# Designing a nanobody against the ribonuclease P protein component

The target is the ribonuclease P protein component from Eubacteriales.

Target sequence: MSEFITLKDNRDFSRLYRRGKSFVSPVLVTYVIKNKSDNLRFGITTGKKVGKAVKRTRARRVIRAAYYQLYNDLKPGYDFVFVARSKTPFVKSQKVYDAMKNHLESAGVLKK

Starting nanobody, numbered sequentially along the chain: QVQLQESGGGLVQPGGSLRLSCAASGFTFKDYQDSWVRQAPGEGREWVSFIIDFIGLKYYADSVKGRFTIARDNVKNTLYLLMDSLKSDDTAVYYCAKKPLTPGPDNFEYWGQGTQVTVSS

Structure prediction before any mutation:
């Protein structure tokens, strides 16, 4: 198992927010954009409205878990930013997974 | 019908300050990305700052970081850009833009008509 590639540059996050396709649900926002490589890269944002450190950590954990479960189903060559919402740390991880899967299906980035 | 109206531009000396406003009307969604974009004559558009209020995120271009502040008043449905320590390089037409965050891929963006900011050297 290799380590997953994360977005490192603030400009990559900005590019996703400015130019990416967005998908919104009560527990998750997903941004998607095609990149120039065959790699899959992702970032997670926990804005100030998610809460304090414990809630932010849970939000990141459930989002990462959902992404890792879906990783092998993704077409190559995309960048993602997943944004936690205020409800994200309070819902069961399955709800975050379901929302992410629906967003990725709508984006057309899941393999057939 | 939706409308965006910028105001607060004008002529200012280097080192001065201005506050731009963007009044929004006719919008029904609460989940928007709100942006300030500037364009100087003969140059491309620069996204100066944007806010995604419902998740508490703000972004600033490196050229304005530390000098400009974006803010929203949700009661008045008005977007602000507070500009301090203005330089001649800040001279441009400033536009506000709103992009609704809706379920699905439809990300149509609405623009105001712009307000001129001129920083005289």
């Amino acid at each position: 198992m290799s380590e997953f590639i994360t977005l490192k540059d603030n400009r990559d996050f900005s590019r996703l927010y400015r130019r990416g396709k967005s998908f919104v649900s009560p527990v998750l926002v997903t941004y998607v954009i095609k990149n120039k490589s065959d790699n899959l890269r992702f970032g997670i944002t926990t804005g100030k409205k998610v809460g304090k450190a414990v809630k932010r950590t849970r939000a990141r954990r459930v989002i990462r878990a959902a992404y890792y479960q879906l990783y092998n189903d993704l077409k190559p060559g995309y960048d993602f930013v997943f944004v936690a919402r205020s409800k994200t740390p309070f819902v069961k991880s399955q709800k975050v997974y379901d929302a992410m899967k629906n967003h990725l299906e709508s984006a057309g980035v899941l393999k057939k | 019908q939706v409308q965006l109206q910028e105001s607060g531009g004008g002529l200012v000396q280097p080192g001065g300050s201005l506050r731009l406003s963007c009044a929004a009307s006719g919008f029904t969604f609460k989940d928007y990305q709100d942006s300030w974009v500037r364009q100087a004559p003969g140059e491309g558009r620069e996204w100066v700052s944007f806010i995604i209020d419902f998740i508490g995120l703000k972004y600033y271009a490196d050229s304005v970081k530390g000098r400009f502040t974006i803010a929203r008043d949700n009661v008045k449905n008005t977007l602000y850009l507070l500009m301090d320590s203005l330089k001649s390089d800040d001279t441009a037409v400033y536009y506000c833009a709103k992009k609704p965050l809706t379920p699905g891929p439809d990300n149509f963006e609405y623009w105001g008509q712009g307000t001129q900011v001129t920083v005289s050297s």

All structures and binding effects described here are computed predictions, and none is measured.

## CDR2 and the target's Tyr17

The starting nanobody serves as the working design until a variant improves on it. The first variant has tyrosine in place of both Leu57, which rests against the target's Tyr17 and Thr45, and CDR3's Thr102, which grazes the target's Ser22. It is predicted to bind about as well. Tyr57 lies against the target's Ser14 and Tyr17, and Tyr102 only brushes its Val24. The binder shifts, gaining a salt bridge to the target's Lys48 but losing a hydrogen bond to its Lys49, among other exchanges that may cancel out.

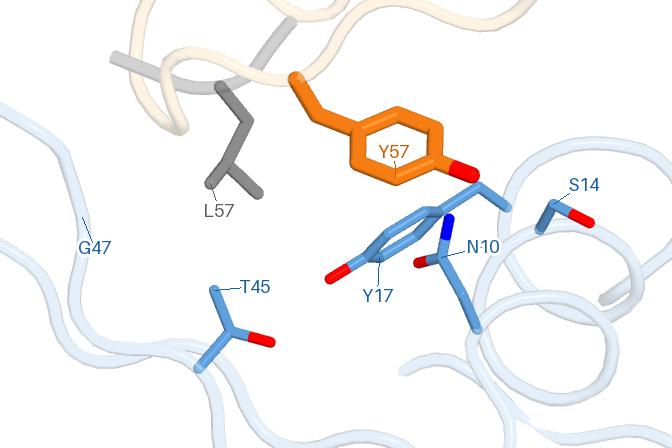
Tyrosine (orange) in place of Leu57 (gray), with target residues including Ser14, Tyr17 and Thr45 in blue. Dashes in these pictures mark polar contacts in a single prediction; the text counts only contacts that most of the models share.

Next come leucine in place of Ile52, which lightly touches the target's Tyr17 and Tyr31, and isoleucine in place of Asp53, whose backbone hydrogen-bonds to the target's Lys49. Carrying both, the binder is unchanged in predicted binding. Leu52 settles against Tyr17 while the binder's Leu57 loses that contact. The bond to Lys49 survives, presumably because it needs only the main chain.

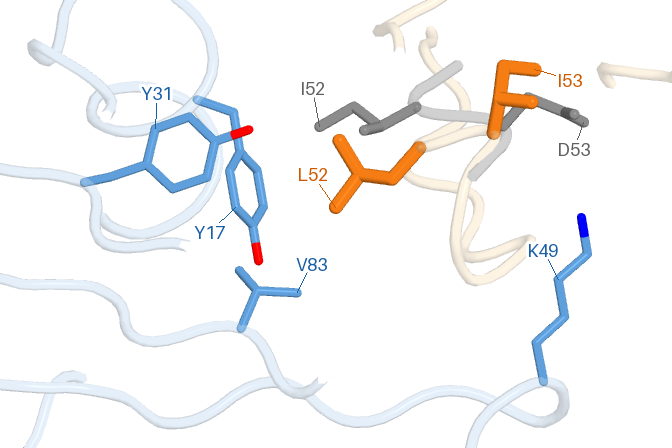
Leucine and isoleucine in place of Ile52 and Asp53, with the target's Tyr17, Tyr31, Lys49 and Val83.

## The loops facing the target's Arg18 and Arg85

The binder receives leucine in place of Lys99, a CDR3 residue that hydrogen-bonds to the target's backbone at Tyr17 and Arg18. What follows is a large predicted impairment, and the binder can no longer be placed reliably. Lysine's ammonium group probably engages carbonyl oxygens exposed at the end of a target helix, which a hydrocarbon cannot do.

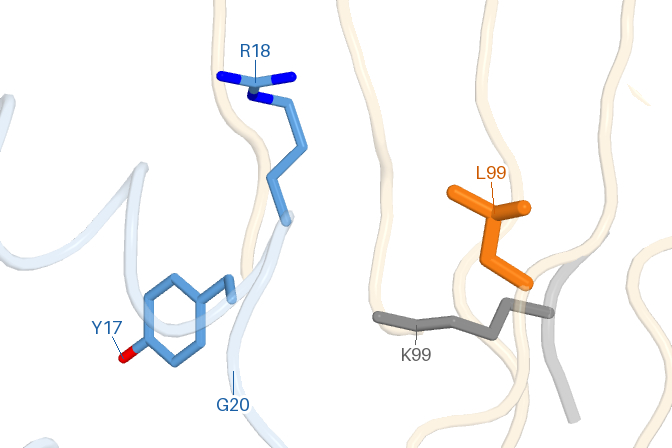
Leucine in place of Lys99, laid onto the working design's pose beside the target's Tyr17, Arg18 and Gly20.

Another variant has glutamate in place of Phe54, which leans on the target's Val29 and Arg85, and threonine in place of Asn107, which has no lasting contact. Modelled binding remains comparable. Glu54 only skims the target's Lys49 and Arg85, and Thr107 stays free. Attraction to these positive residues may offset the lost aromatic packing.

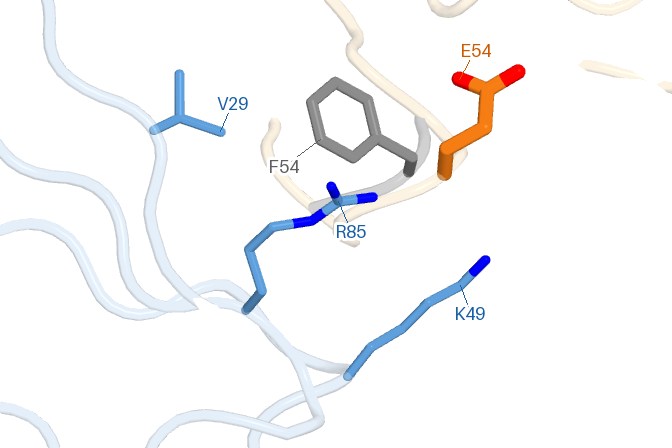
Glutamate in place of Phe54, with the target's Val29, Lys49 and Arg85.

In CDR1, Gln33 just reaches the target's Tyr17 and Arg18. Alanine in its place is expected to leave binding as is. Ala33 makes no steady contact, while the binder's Pro103 picks up the target's Phe23 and its Ile55 leaves the target's Val83. The glutamine seems to contribute little in this design.

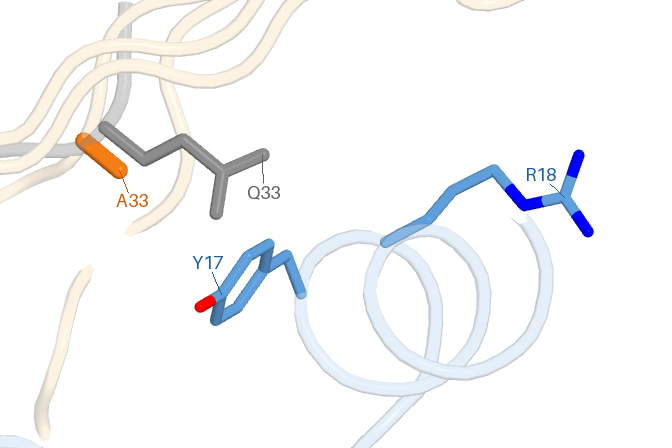
Alanine in place of Gln33, with the target's Tyr17 and Arg18.

## CDR3 and the start of CDR2

Consider glutamate in place of Pro105, a CDR3 residue without a stable partner on the target. This variant is predicted to bind about as well as the working design. Glu105 finds no partner either, and its charge probably stays in water.

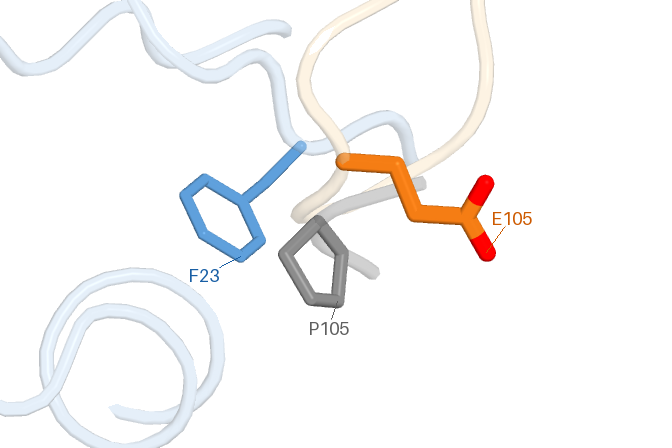
Glutamate in place of Pro105, near the target's Phe23.

Threonine in place of Ile52 alters a light contact with the target's Tyr17 and Tyr31. Carrying it, the binder is impaired in predicted binding. Thr52 grazes only Tyr31, and the binder's Tyr59 loses the target's Ser14. Since leucine is tolerated in the earlier pair, this site probably prefers a larger, nonpolar side chain.

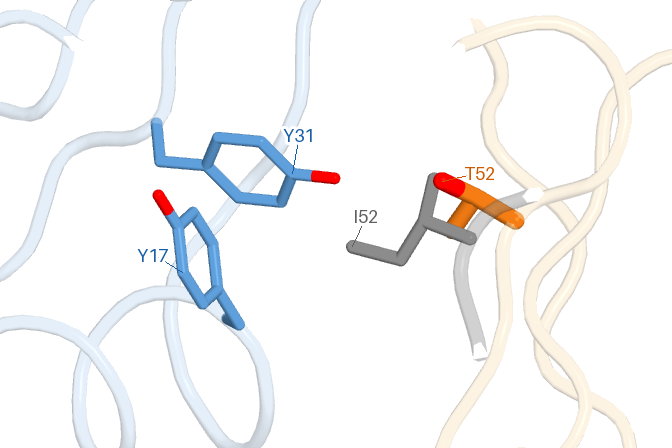
Threonine in place of Ile52, with the target's Tyr17 and Tyr31.

Glutamate in place of Lys99 reverses the charge on the residue that bonds to the target's backbone at Tyr17 and Arg18. The computed result is severe impairment, with no dependable binding orientation. A carboxylate cannot donate hydrogen bonds, and the carbonyl oxygens would likely repel it.

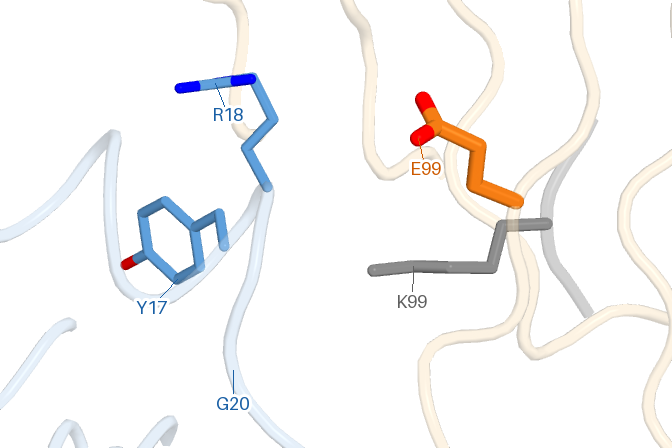
Glutamate in place of Lys99, laid onto the working design's pose beside the target's Tyr17, Arg18 and Gly20.

Proline now goes in place of Phe108, which makes no persistent contact with the target. Predicted binding remains comparable. Pro108 makes none either, suggesting that the interface does not depend on this ring.

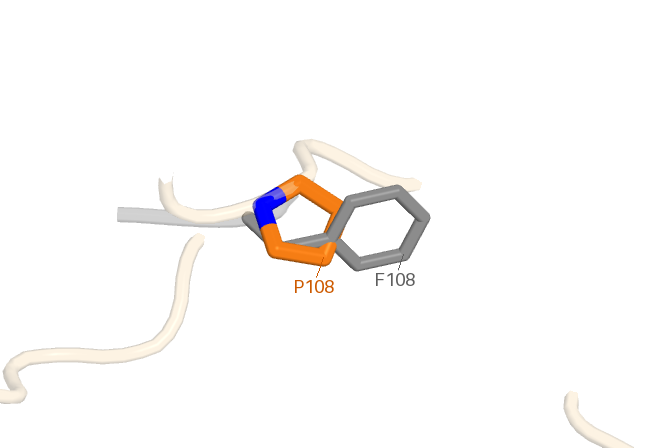
Proline in place of Phe108, with no target residue close enough to draw.

Aspartate in place of Pro105 revisits a position without a steady contact. This substitution is expected to weaken binding. Asp105 brushes the target's Lys21, but the contacts do not explain why it fares worse than glutamate.

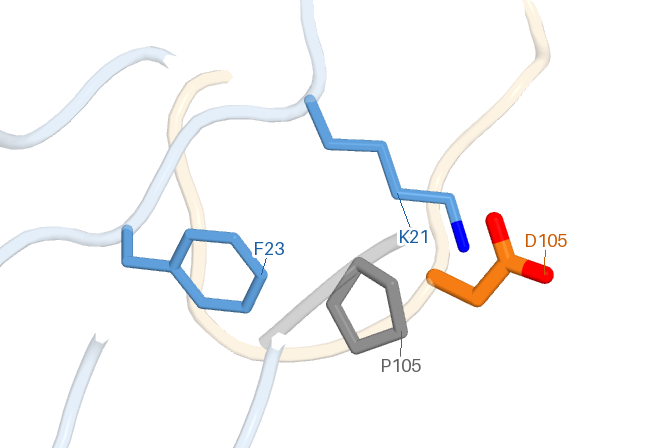
Aspartate in place of Pro105, with the target's Lys21 and Phe23.

## The target helix from Ser14 to Arg18

One variant combines glutamine in place of Phe50, which sits against the target's Ser14 and Tyr17, with tryptophan in place of Pro103, which has no regular partner. It is predicted to bind far worse, and no trustworthy complex emerges. Lost packing on the helix, added bulk in CDR3, or both could be responsible.

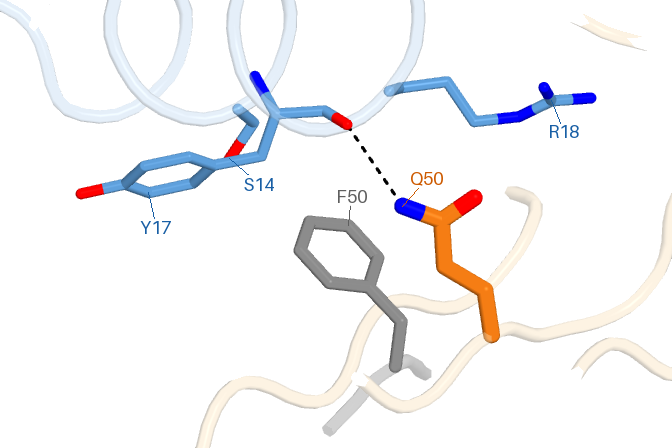
Glutamine in place of Phe50, with the target's Ser14, Tyr17 and Arg18.

With glutamine in place of Lys99, a neutral amide replaces the group bonded to the target's backbone at Tyr17 and Arg18. The binder is greatly impaired in modelled binding, and its placement is uncertain. Glutamine can donate hydrogen bonds, so lysine's charge or reach probably matters too.

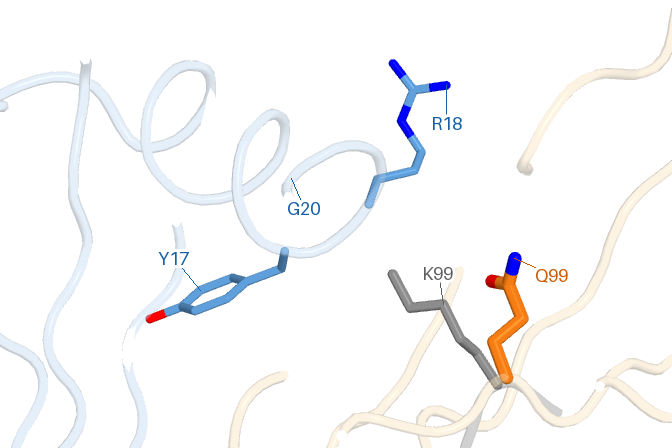
Glutamine in place of Lys99, with the target's Tyr17, Arg18 and Gly20.

Tyrosine in place of Phe50 adds a hydroxyl to the ring lying on the target's Ser14 and Tyr17. A large predicted impairment follows, leaving no reliable structure to inspect. Perhaps the site has neither room nor a hydrogen-bond partner for the hydroxyl.

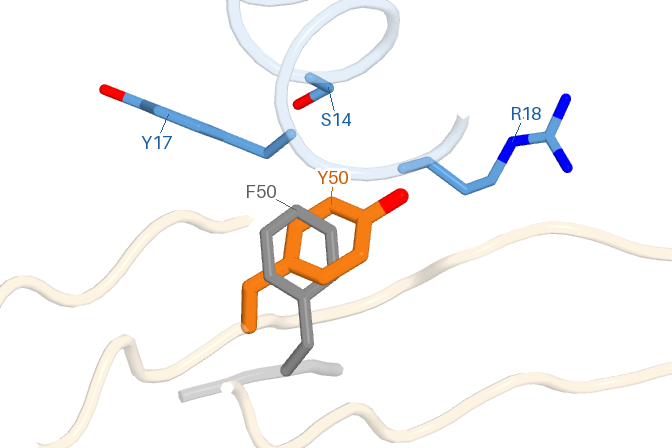
Tyrosine in place of Phe50, with the target's Ser14, Tyr17 and Arg18.

Tyrosine in place of Lys99 puts a ring where the amine meets the target's backbone at Tyr17 and Arg18. Computed binding deteriorates sharply, with no well-defined complex. Aliphatic, acidic, amide and aromatic replacements all behave alike, which points to a need for a long, positively charged donor.

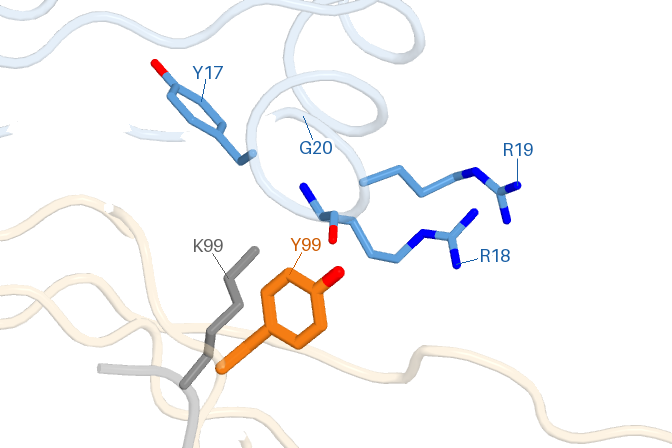
Tyrosine in place of Lys99, laid onto the working design's pose beside target residues Tyr17 to Gly20.

## The target's Lys49 and its strands

The working design, still the starting sequence, takes isoleucine in place of Gly56, which skims the target's Lys48 and Lys49. This is expected to weaken binding, although Ile56 now presses against Lys49. A branched residue may strain a CDR2 turn that glycine adopts easily.

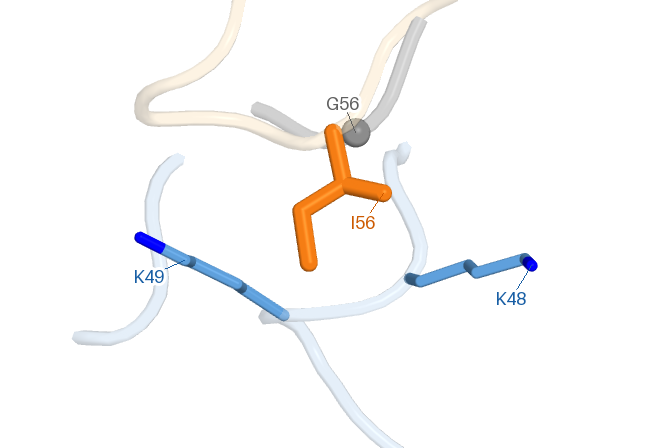
Isoleucine in place of Gly56, with the target's Lys48 and Lys49.

The next variant has tyrosine in place of Asp31 in CDR1 and glycine in place of Pro105, where neither original residue holds a steady contact. It is predicted to bind far better and becomes the working design. The binder's Tyr31 lies against the target's Val24 and Arg85 and hydrogen-bonds to the latter, while Gly105 grazes target residues Lys21 to Phe23.

CDR3 also engages this target strand: Leu101 meets the target's Val24, Thr102 bonds to that valine backbone to backbone, and Asn107 bonds to the backbone of the target's Ser22. The binder's Tyr59 loses the target's Asn10. Tyrosine plausibly supplies a new anchor while glycine frees the loop to settle, but neither substitution is tested alone.

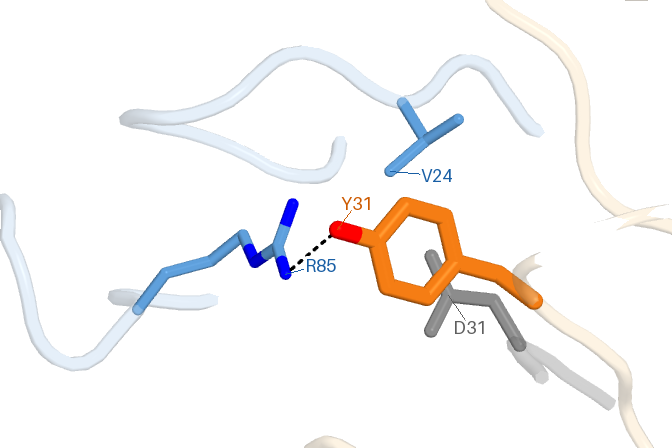
Tyrosine in place of Asp31, with the target's Val24 and Arg85.

On this background, isoleucine goes in place of Leu57, which now rests only on the target's Tyr17. Carrying it, the binder is improved in predicted binding, and the substitution is kept. Ile57 contacts the target's Thr45 as well as Tyr17, and the binder's Tyr59 and Leu101 gain packing on the target's Tyr17 and Ser22, respectively. Branching nearer the backbone may fit the space between helix and strand better than leucine or the bulkier tyrosine.

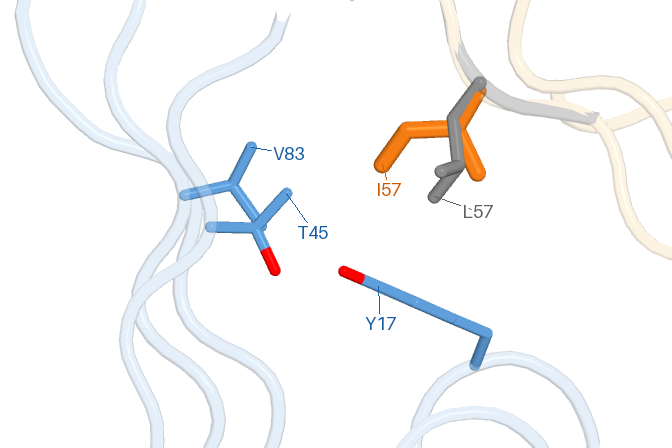
Isoleucine in place of Leu57, with the target's Tyr17, Thr45 and Val83.

## The whole interface

The best design has tyrosine in place of Asp31, isoleucine in place of Leu57 and glycine in place of Pro105. It is predicted to bind far better than the start, with a confidently modelled interface.

Final sequence: QVQLQESGGGLVQPGGSLRLSCAASGFTFKYYQDSWVRQAPGEGREWVSFIIDFIGIKYYADSVKGRFTIARDNVKNTLYLLMDSLKSDDTAVYYCAKKPLTPGGDNFEYWGQGTQVTVSS

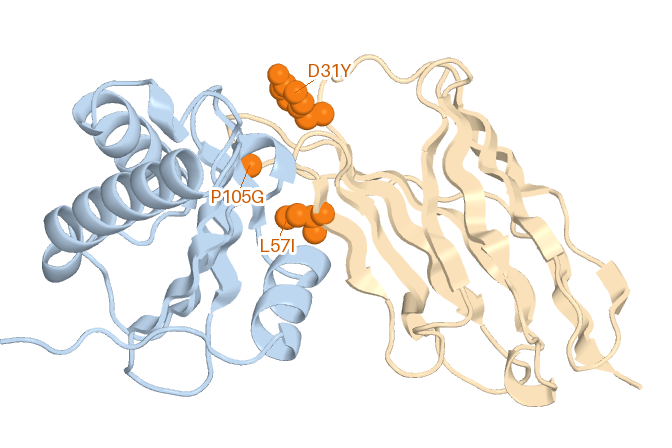
The final complex, with the target pale blue, the binder pale orange and the side chains that differ from the start as orange spheres.

The predictions favor covering the target helix around Tyr17 and Arg18 with aromatic and aliphatic side chains: the binder's Trp47, Phe50, Ile52, Ile57 and Tyr59. They also favor keeping Lys99, although its backbone bonds are seen in the starting complex and are not among the final design's main contacts.

At the target's Val24 and Arg85, they favor tyrosine at binder position 31, combined with glycine at 105 in a CDR3 that hydrogen-bonds along the target strand from Ser22 to Val24. Binder positions 33, 53, 54 and 108 appear more forgiving, at least in the starting design.

The predictions argue against neutral or acidic residues at binder position 99, a ring hydroxyl at 50, a small polar residue at 52, branched bulk at 56 and aspartate at 105.